The target is a dual specificity protein phosphatase from Clupeocephala.

Target sequence: MSGSSQRQDLVLIKELELILDSSSLELTPVDEVWPNLYIGNVAVAQNRKTLHKLGITHVLNAAHSKQGSIGDQSFYGNTCVYFGIPAEDSDHFDLSQYFKPAADFIHKGLKSKDGKVLVHCIMGVSRSATLVLVYLMLRQRLSLRDALKSVVQKRAIYPNRNFLSLLLKLDERLTFRRRFCPLL

Starting minibinder sequence: MSKVRLRYEIFQALQKIVDKQREKMRASGAKELTPEQRDIVDKAQAIQTSLLVEHGVTKEQMRLAIKLLRESDDAEKFPELMEAIEEAIAQ

In silico complex, binder last:
């Protein structure tokens, strides 16, 4: 039973990786991947001049350190609303426990007056990209495949295979729910 | 391997090297890295910093990454990555 499911997941993961690998974009420190929504690396997140120039009002840090060494609310003071998620970029970290609160933070930020949201981690390609894809799936109601295609046109990203597996599970749940409850 | 995948894999592998040096320091009871450990960490972190900027790493930094990976305790985990780096240097 689980062996058959693991093979299907691996096939689906490899299909997603083909979409990711189709990008010819250079990796840049920060990109606008959806109106007023940015994915960036830690260098941009710690660059006050760049954040001011972009007009960033909300920062989601997907690599939050308890020591605050990669940012915290006190670093941003009153200039940005901050949300820290202590995610590991690993083959075993369960990022899905943060999917809803991350999507809610992004949504609230984008709905605020002149709101612009930066979602970042260290390189801005795995943890942060995953949470942006989750936002597009949950709040913009895109399929995983459509969310990926949308983001890869704007930024070279590479969610790790553990995160791709979590995204496939989310996509399956949303597809089932929308099929049986189409008006919701 | 795409360019973003290669940069991500280099960054992650260098992070494992940095973490290993700090683990060795703590295991020995030391409060500071030895000069040899500091040299390894400084080199790895310099490459990591270059991976975060728009123009990226130089070919010499890619060669240094290979050297660090080969000399690491976990060298056997990186043969595919080192091959991909060598291919990138050759272009």
């Amino acid at each position: 039973m689980s062996g058959s499911s693991q093979r299907q997941d691996l096939v689906l993961i490899k299909e997603l990786e083909l979409i990711l690998d189709s990008s010819s974009l250079e990796l840049t420190p920060v990109d606008e991947v959806w109106p007023n929504l940015y994915i960036g690396n830690v260098a941009v997140a710690q660059n006050r001049k760049t954040l001011h120039k972009l007009g960033i009002t909300h920062v989601l840090n997907a690599a939050h350190s308890k020591q605050g060494s990669i940012g915290d609310q006190s670093f941003y003071g009153n200039t940005c609303v901050y949300f820290g998620i202590p995610a590991e970029d690993s083959d075993h970290f369960d990022l899905s426990q943060y999917f809803k609160p991350a999507a809610d933070f992004i949504h609230k930020g984008l709905k605020s007056k002149d709101g612009k949201v930066l979602v970042h981690c260290i390189m801005g390609v795995s943890r942060s990209a995953t949470l942006v894809l989750v936002y597009l799936m949950l709040r913009q109601r895109l399929s995983l495949r459509d969310a990926l295609k949308s983001v890869v046109q704007k930024r070279a990203i590479y969610p790790n295979r553990n995160f791709l597996s979590l995204l496939l599970k989310l996509d399956e749940r949303l597809t089932f729910r929308r099929r049986f409850c189409p008006l919701l | 391997m795409s360019k973003v995948r290669l940069r991500y894999e280099i960054f992650q592998a260098l992070q494992k090297i940095v973490d290993k040096q700090r683990e060795k320091m703590r295991a020995s009871g030391a409060k500071e890295l030895t000069p040899e450990q500091r040299d390894i960490v400084d080199k790895a972190q310099a490459i990591q910093t270059s991976l975060l900027v728009e123009h990226g790493v130089t070919k010499e930094q890619m060669r240094l990454a290979i050297k660090l990976l080969r000399e690491s305790d976990d060298a056997e985990k990186f043969p595919e990555l080192m091959e991909a780096i060598e291919e990138a240097i050759a272009q």

All structures and binding effects described here are computed predictions, not measurements.

If R5M is engineered into the starting binder, the target is predicted to find it a looser partner. R5, on the binder's first helix, forms a salt bridge with target D21 and both hydrogen-bonds to and leans against target Y158. Methionine keeps the packing but can make neither polar interaction, which probably explains the cost. Binder V4 also slips off target L27. The starting sequence remains the working design.

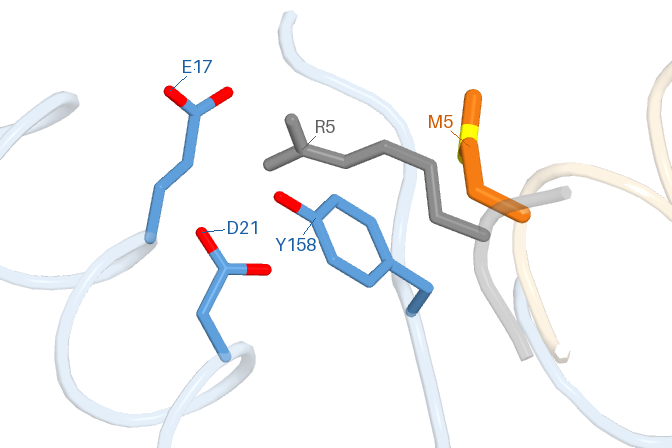
R5M, with the old side chain in gray, the new one in orange, and target E17, D21 and Y158 in blue. Each close-up shows one of several predicted models, with close polar atoms joined by dashes; a bond that most other predictions lack is treated as absent in the text.

Here's what V4M with L51V does to the binder: it sharply lowers predicted affinity. Binder V4 nestles among target L27, V125, A156 and I157, while L51, on the second helix, only grazes target M123. The variant cannot be placed reliably on the target, so there are no new contacts to read. Methionine may be too long for the valine's hydrophobic niche, but either mutation could be responsible, and neither is kept.

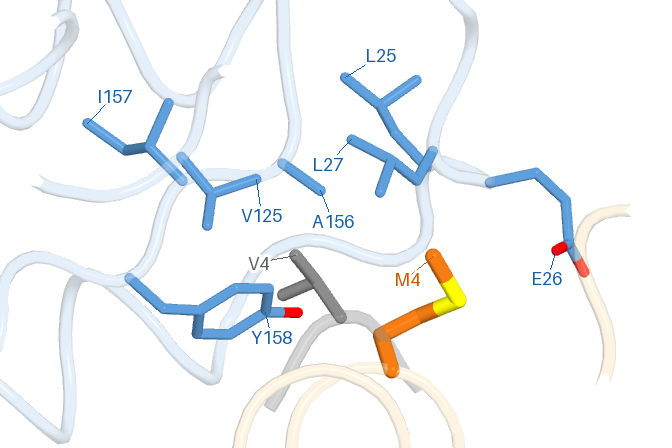
V4M among target L25, E26, L27, V125, A156, I157 and Y158.

For T49M with E54Y, the affinity prediction shows no real departure from the working design. Both sit on the second helix, where position 49 has no lasting contact with the target as either residue. Binder E54 rests against target T28 and P29, and tyrosine gives that up, suggesting that this contact is worth little. The pair is not carried forward.

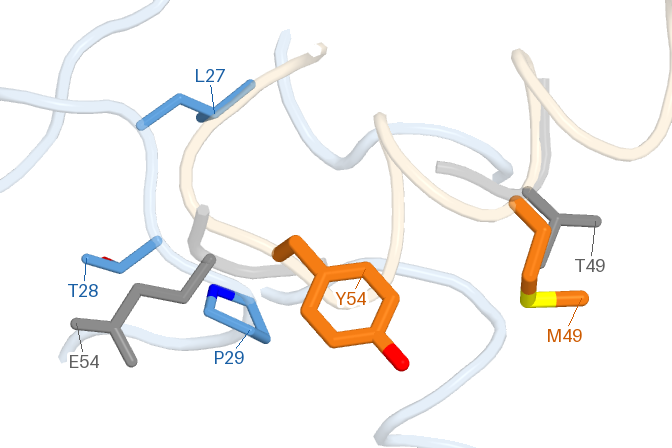
E54Y and T49M, shown with target L27, T28 and P29.

Against the working design, F11H with H55G likely wins on binding. On the first helix, H11 lies against target I122 and M123 just as F11 did, and loop position 55 makes no steady contact before or after. The contacts therefore do not explain the gain. A more polar ring might suit position 11, or glycine might ease the turn after the second helix. Both mutations enter the working design.

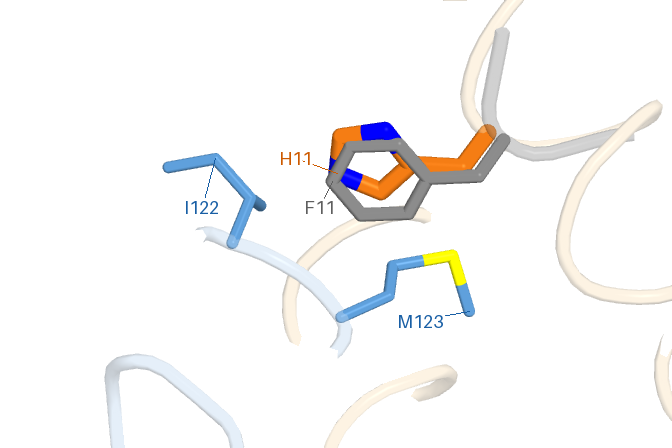
F11H beside target I122 and M123.

With R7I and E54L built in, the target is expected to hold the binder more loosely. Isoleucine keeps the first-helix contact that R7 makes with target L27, while L54 leaves target P29 and only brushes L27. Elsewhere, binder H11 loses target I122, and binder Q12 loses a hydrogen bond to the backbone of target D89. A small shift of the first helix could account for this, and the variant is set aside.

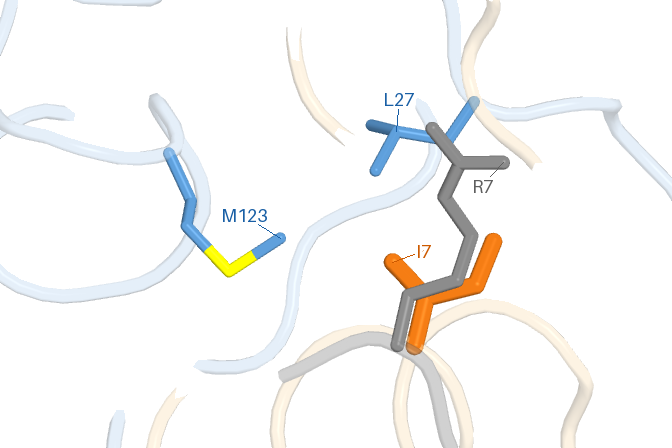
R7I near target L27 and M123.

What R5F with Y8N does is leave predicted affinity about where it was. F5 still lies against target Y158 but cannot hydrogen-bond to it. One helical turn along, binder Y8 covers target D89, V125, S126 and Y158; the smaller asparagine retains only the V125 contact and the hydrogen bond to D89. Meanwhile binder S2 reaches Y158, and binder Q12 trades its bond to the D89 backbone for a new hydrogen bond and packing with that residue. These adjustments may offset the losses. The working design stays as it is.

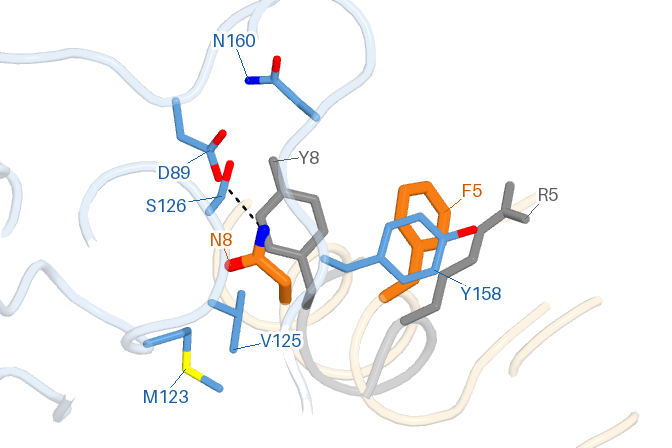
Y8N and R5F with target D89, M123, V125, S126, Y158 and N160.

The computed affinity for Y8A with E54H is level with that of the working design. Alanine loses the hydrogen bond to target D89 and merely skims target M123 and V125, while H54 exchanges target P29 for a glancing touch on L27. Binder V4 and R7 also lose L27. Compensation may come from binder R5, which now pairs with D89 and moves its hydrogen bond to the backbone of target Y158, and from binder S2 settling against Y158. Neither mutation is adopted.

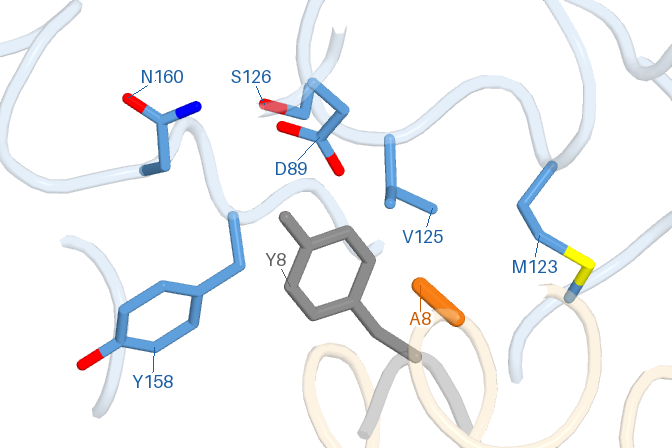
Y8A facing target D89, M123, V125, S126, Y158 and N160.

Compared with the working design, R5V with E9L likely loses on binding. Valine touches target Y158 without arginine's hydrogen bond, and L9, also on the first helix, gives up the faint contact E9 has with that ring. Binder R7 gains a salt bridge to target E26, but binder H11 loses target I122 and Q12 loses its bond to the target D89 backbone. The result echoes R5M, although the two mutations cannot be separated here. Both are dropped.

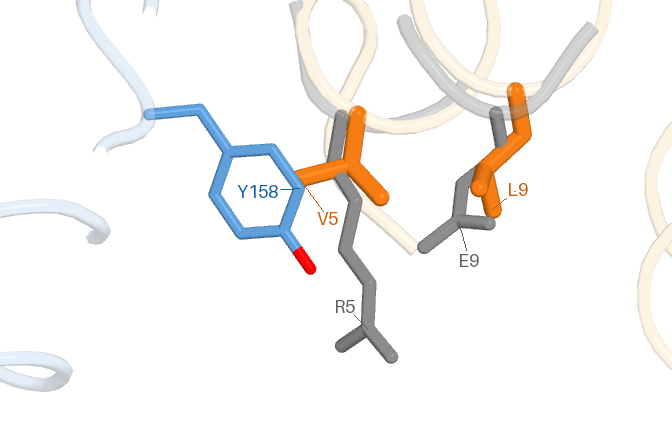
R5V and E9L next to target Y158.

If K3G and Q12V are introduced, the predicted result is a looser complex. Binder K3 forms a salt bridge with target E26, and Q12 hydrogen-bonds to the backbone of target D89; neither replacement keeps a steady contact. Removing polar links at two separate points along the first helix is a plausible cause, and glycine may also fray the start of that helix. The working design keeps K3 and Q12.

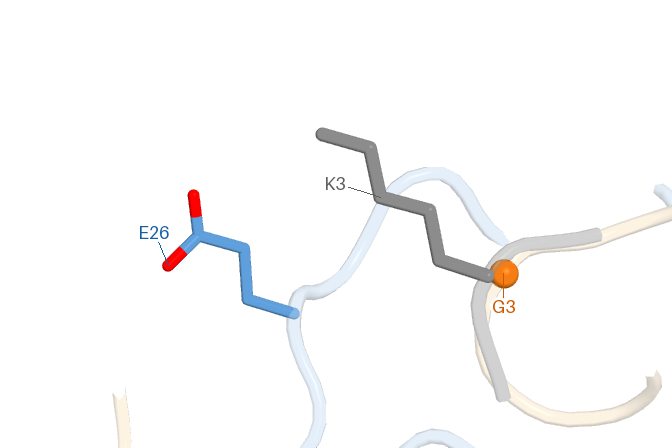
K3G opposite target E26.

Here is the modelled effect of L52S with E54D: affinity stays about the same. On the second helix, L52 lies against target N41, A43 and M123 and hydrogen-bonds to N41 through the backbone. Serine keeps only that bond, D54 lets go of target P29, and binder H11 loses target I122. In possible compensation, binder R5 forms a salt bridge with target D21 and binder Y8 hydrogen-bonds to target N160. The variant is not taken up.

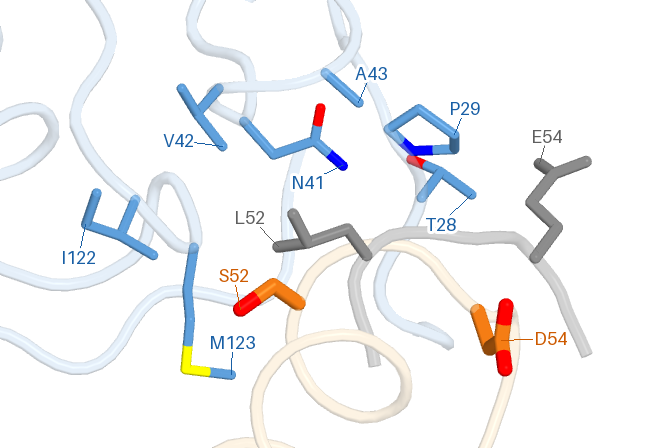
L52S and E54D with target T28, P29, N41, V42, A43, I122 and M123.

For V4K with L52M, the affinity prediction is a steep decline from the working design. No dependable bound arrangement emerges, so any explanation rests on the old contacts. Lysine would bring a long, charged side chain into the hydrophobic niche that binder V4 fills between target L27, V125, A156 and I157. That looks more disruptive than exchanging leucine for methionine beside target N41, though the pair does not prove it. Both are discarded.

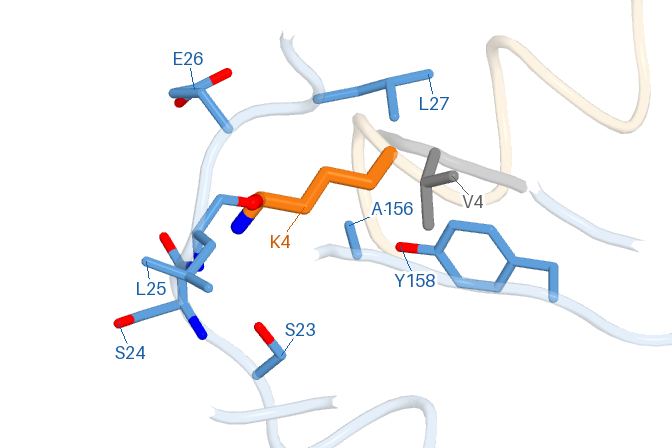
V4K with target S23, S24, L25, E26, L27, A156 and Y158.

Set against the working design, R7Y with L52V likely comes out ahead on binding. Y7 leaves target L27 and only grazes M123. V52 preserves the backbone hydrogen bond and packing with target N41, exchanging A43 and M123 for I122. Binder Y8 now lies against target N160 and Q12 against target D89, while binder V4 loses L27 and H11 loses I122. The binder may be seating itself better around D89, but neither mutation can claim the credit alone. Both join the working design.

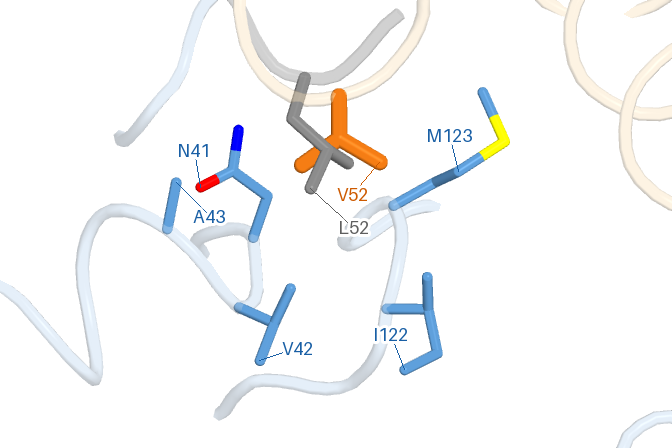
L52V beside target N41, V42, A43, I122 and M123.

Put V4R and V52L into this binder, and the target is predicted to find it a far looser partner. Binder V4 had been touching target V125, A156 and I157, and V52 target N41 and I122, but the variant yields no trustworthy complex. Leucine at 52 was accommodated in earlier working designs, so suspicion falls mainly on arginine, which is bulky and charged where the target offers a small nonpolar site. Both valines stay.

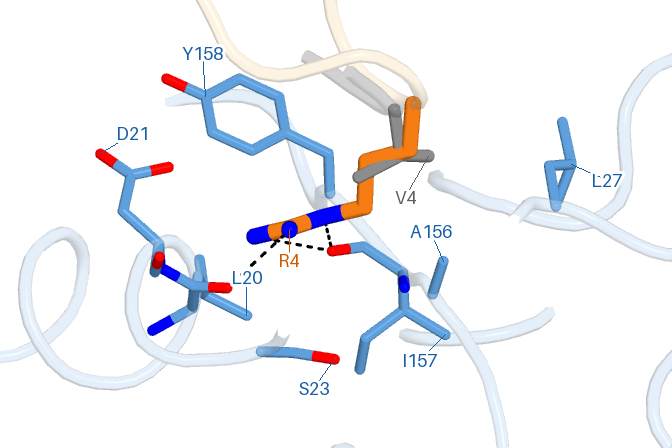
V4R with target L20, D21, S23, L27, A156, I157 and Y158.

What L51V with V52N does is cut predicted affinity severely. N52 retains the backbone bond to target N41 but loses the packing against N41 and I122. V51 rests on target M123, which L51 only brushed. Binder Y8 trades target N160 for M123, and binder V4 regains target L27. These changes hardly explain so large a drop. Since polar serine was tolerated at 52 in another pairing, L51V may matter more, perhaps because a β-branched residue disturbs the second helix. The working design is unchanged.

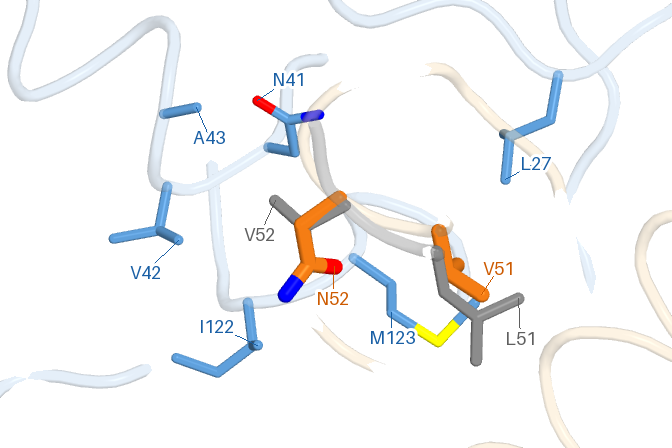
V52N and L51V with target L27, N41, V42, A43, I122 and M123.

The computed affinity for R5N with L51A falls far below that of the working design. Binder R5 had a salt bridge to target D21 and a hydrogen bond to Y158, whereas L51 made only marginal contact with target L27 and M123. The variant's position on the target is too uncertain to interpret. Asparagine lacks arginine's reach and charge, and alanine may remove bulk that supports the binder's own fold. Neither is kept.

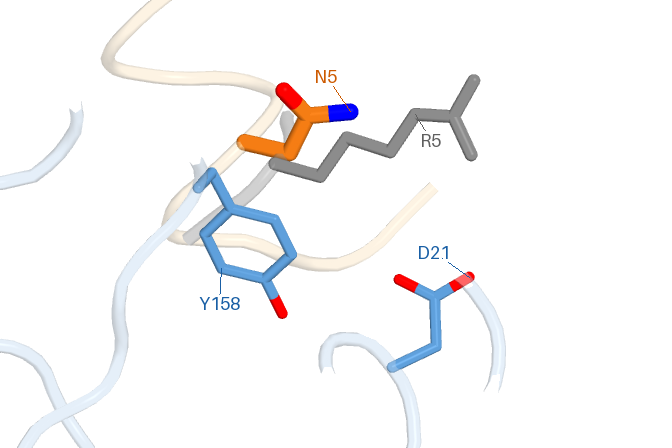
R5N near target D21 and Y158.

Against the working design, E9Y is the likely winner on binding. Binder E9 has no steady partner here, whereas tyrosine lies against target Y158 and hydrogen-bonds to it. Binder R5 gives up its own hydrogen bond to Y158 and gains contact with target E17, binder S2 adds a backbone hydrogen bond with target D21, and binder V4 recovers target L27. The gain belongs to this single mutation, probably because tyrosine supplies both a broad ring and a hydroxyl. It is carried forward.

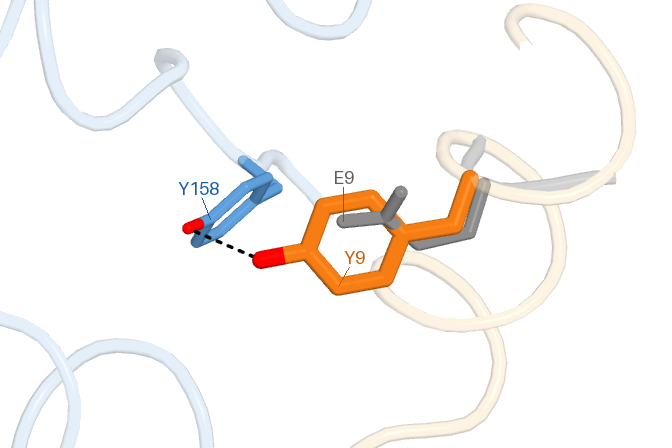
E9Y alongside target Y158.

The best design overall combines R7Y, E9Y, F11H, L52V and H55G, and is predicted to bind far better than the start, with a confidently modelled interface.

Final sequence: MSKVRLYYYIHQALQKIVDKQREKMRASGAKELTPEQRDIVDKAQAIQTSLVVEGGVTKEQMRLAIKLLRESDDAEKFPELMEAIEEAIAQ

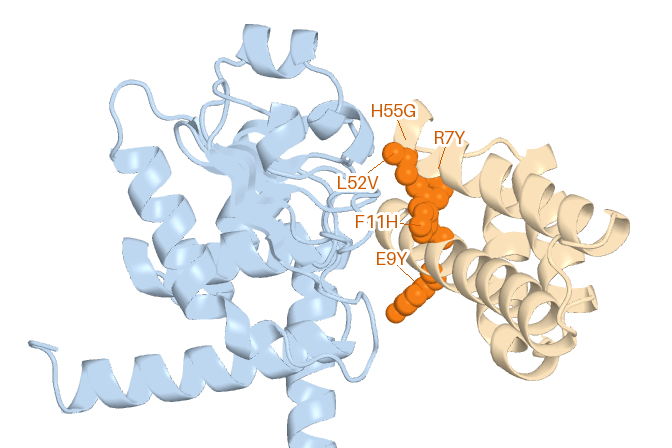
The final complex, with the target in pale blue, the binder in pale orange, and side chains that differ from the start as orange spheres.

The predictions favor a binder whose first helix carries most of the interface, with a compact hydrophobic residue, valine, at position 4 against target L27, V125, A156 and I157. Polar contacts surround it: binder S2 hydrogen-bonds to target D21, K3 pairs with target E26, and R5 pairs with target E17 and D21, despite the like charge of target R161 nearby. Arginine is the best-supported choice at 5, although phenylalanine holds level when accompanied by Y8N.

Further along, the models favor tyrosine at binder position 9 against target Y158, and a polar partner for target D89. Binder Y8 and Q12 provide the latter, yet Y8 can be replaced in variants where its neighbors engage D89, so an extensive set of contacts need not make a residue essential. Binder H11, against target M123, is favored together with G55, and V52 together with Y7. The hydrogen bond from binder position 52 to target N41 uses the backbone and survives several side chains, while position 54 appears to contribute little.

The predictions argue against long or charged residues at binder position 4, against stripping the polar side chains from 3 and 12 together, and against shortening L51, even though it scarcely meets the target. Every variant that alters V4 or L51 is predicted to bind far worse, though always with a second mutation present, so both are best left in place.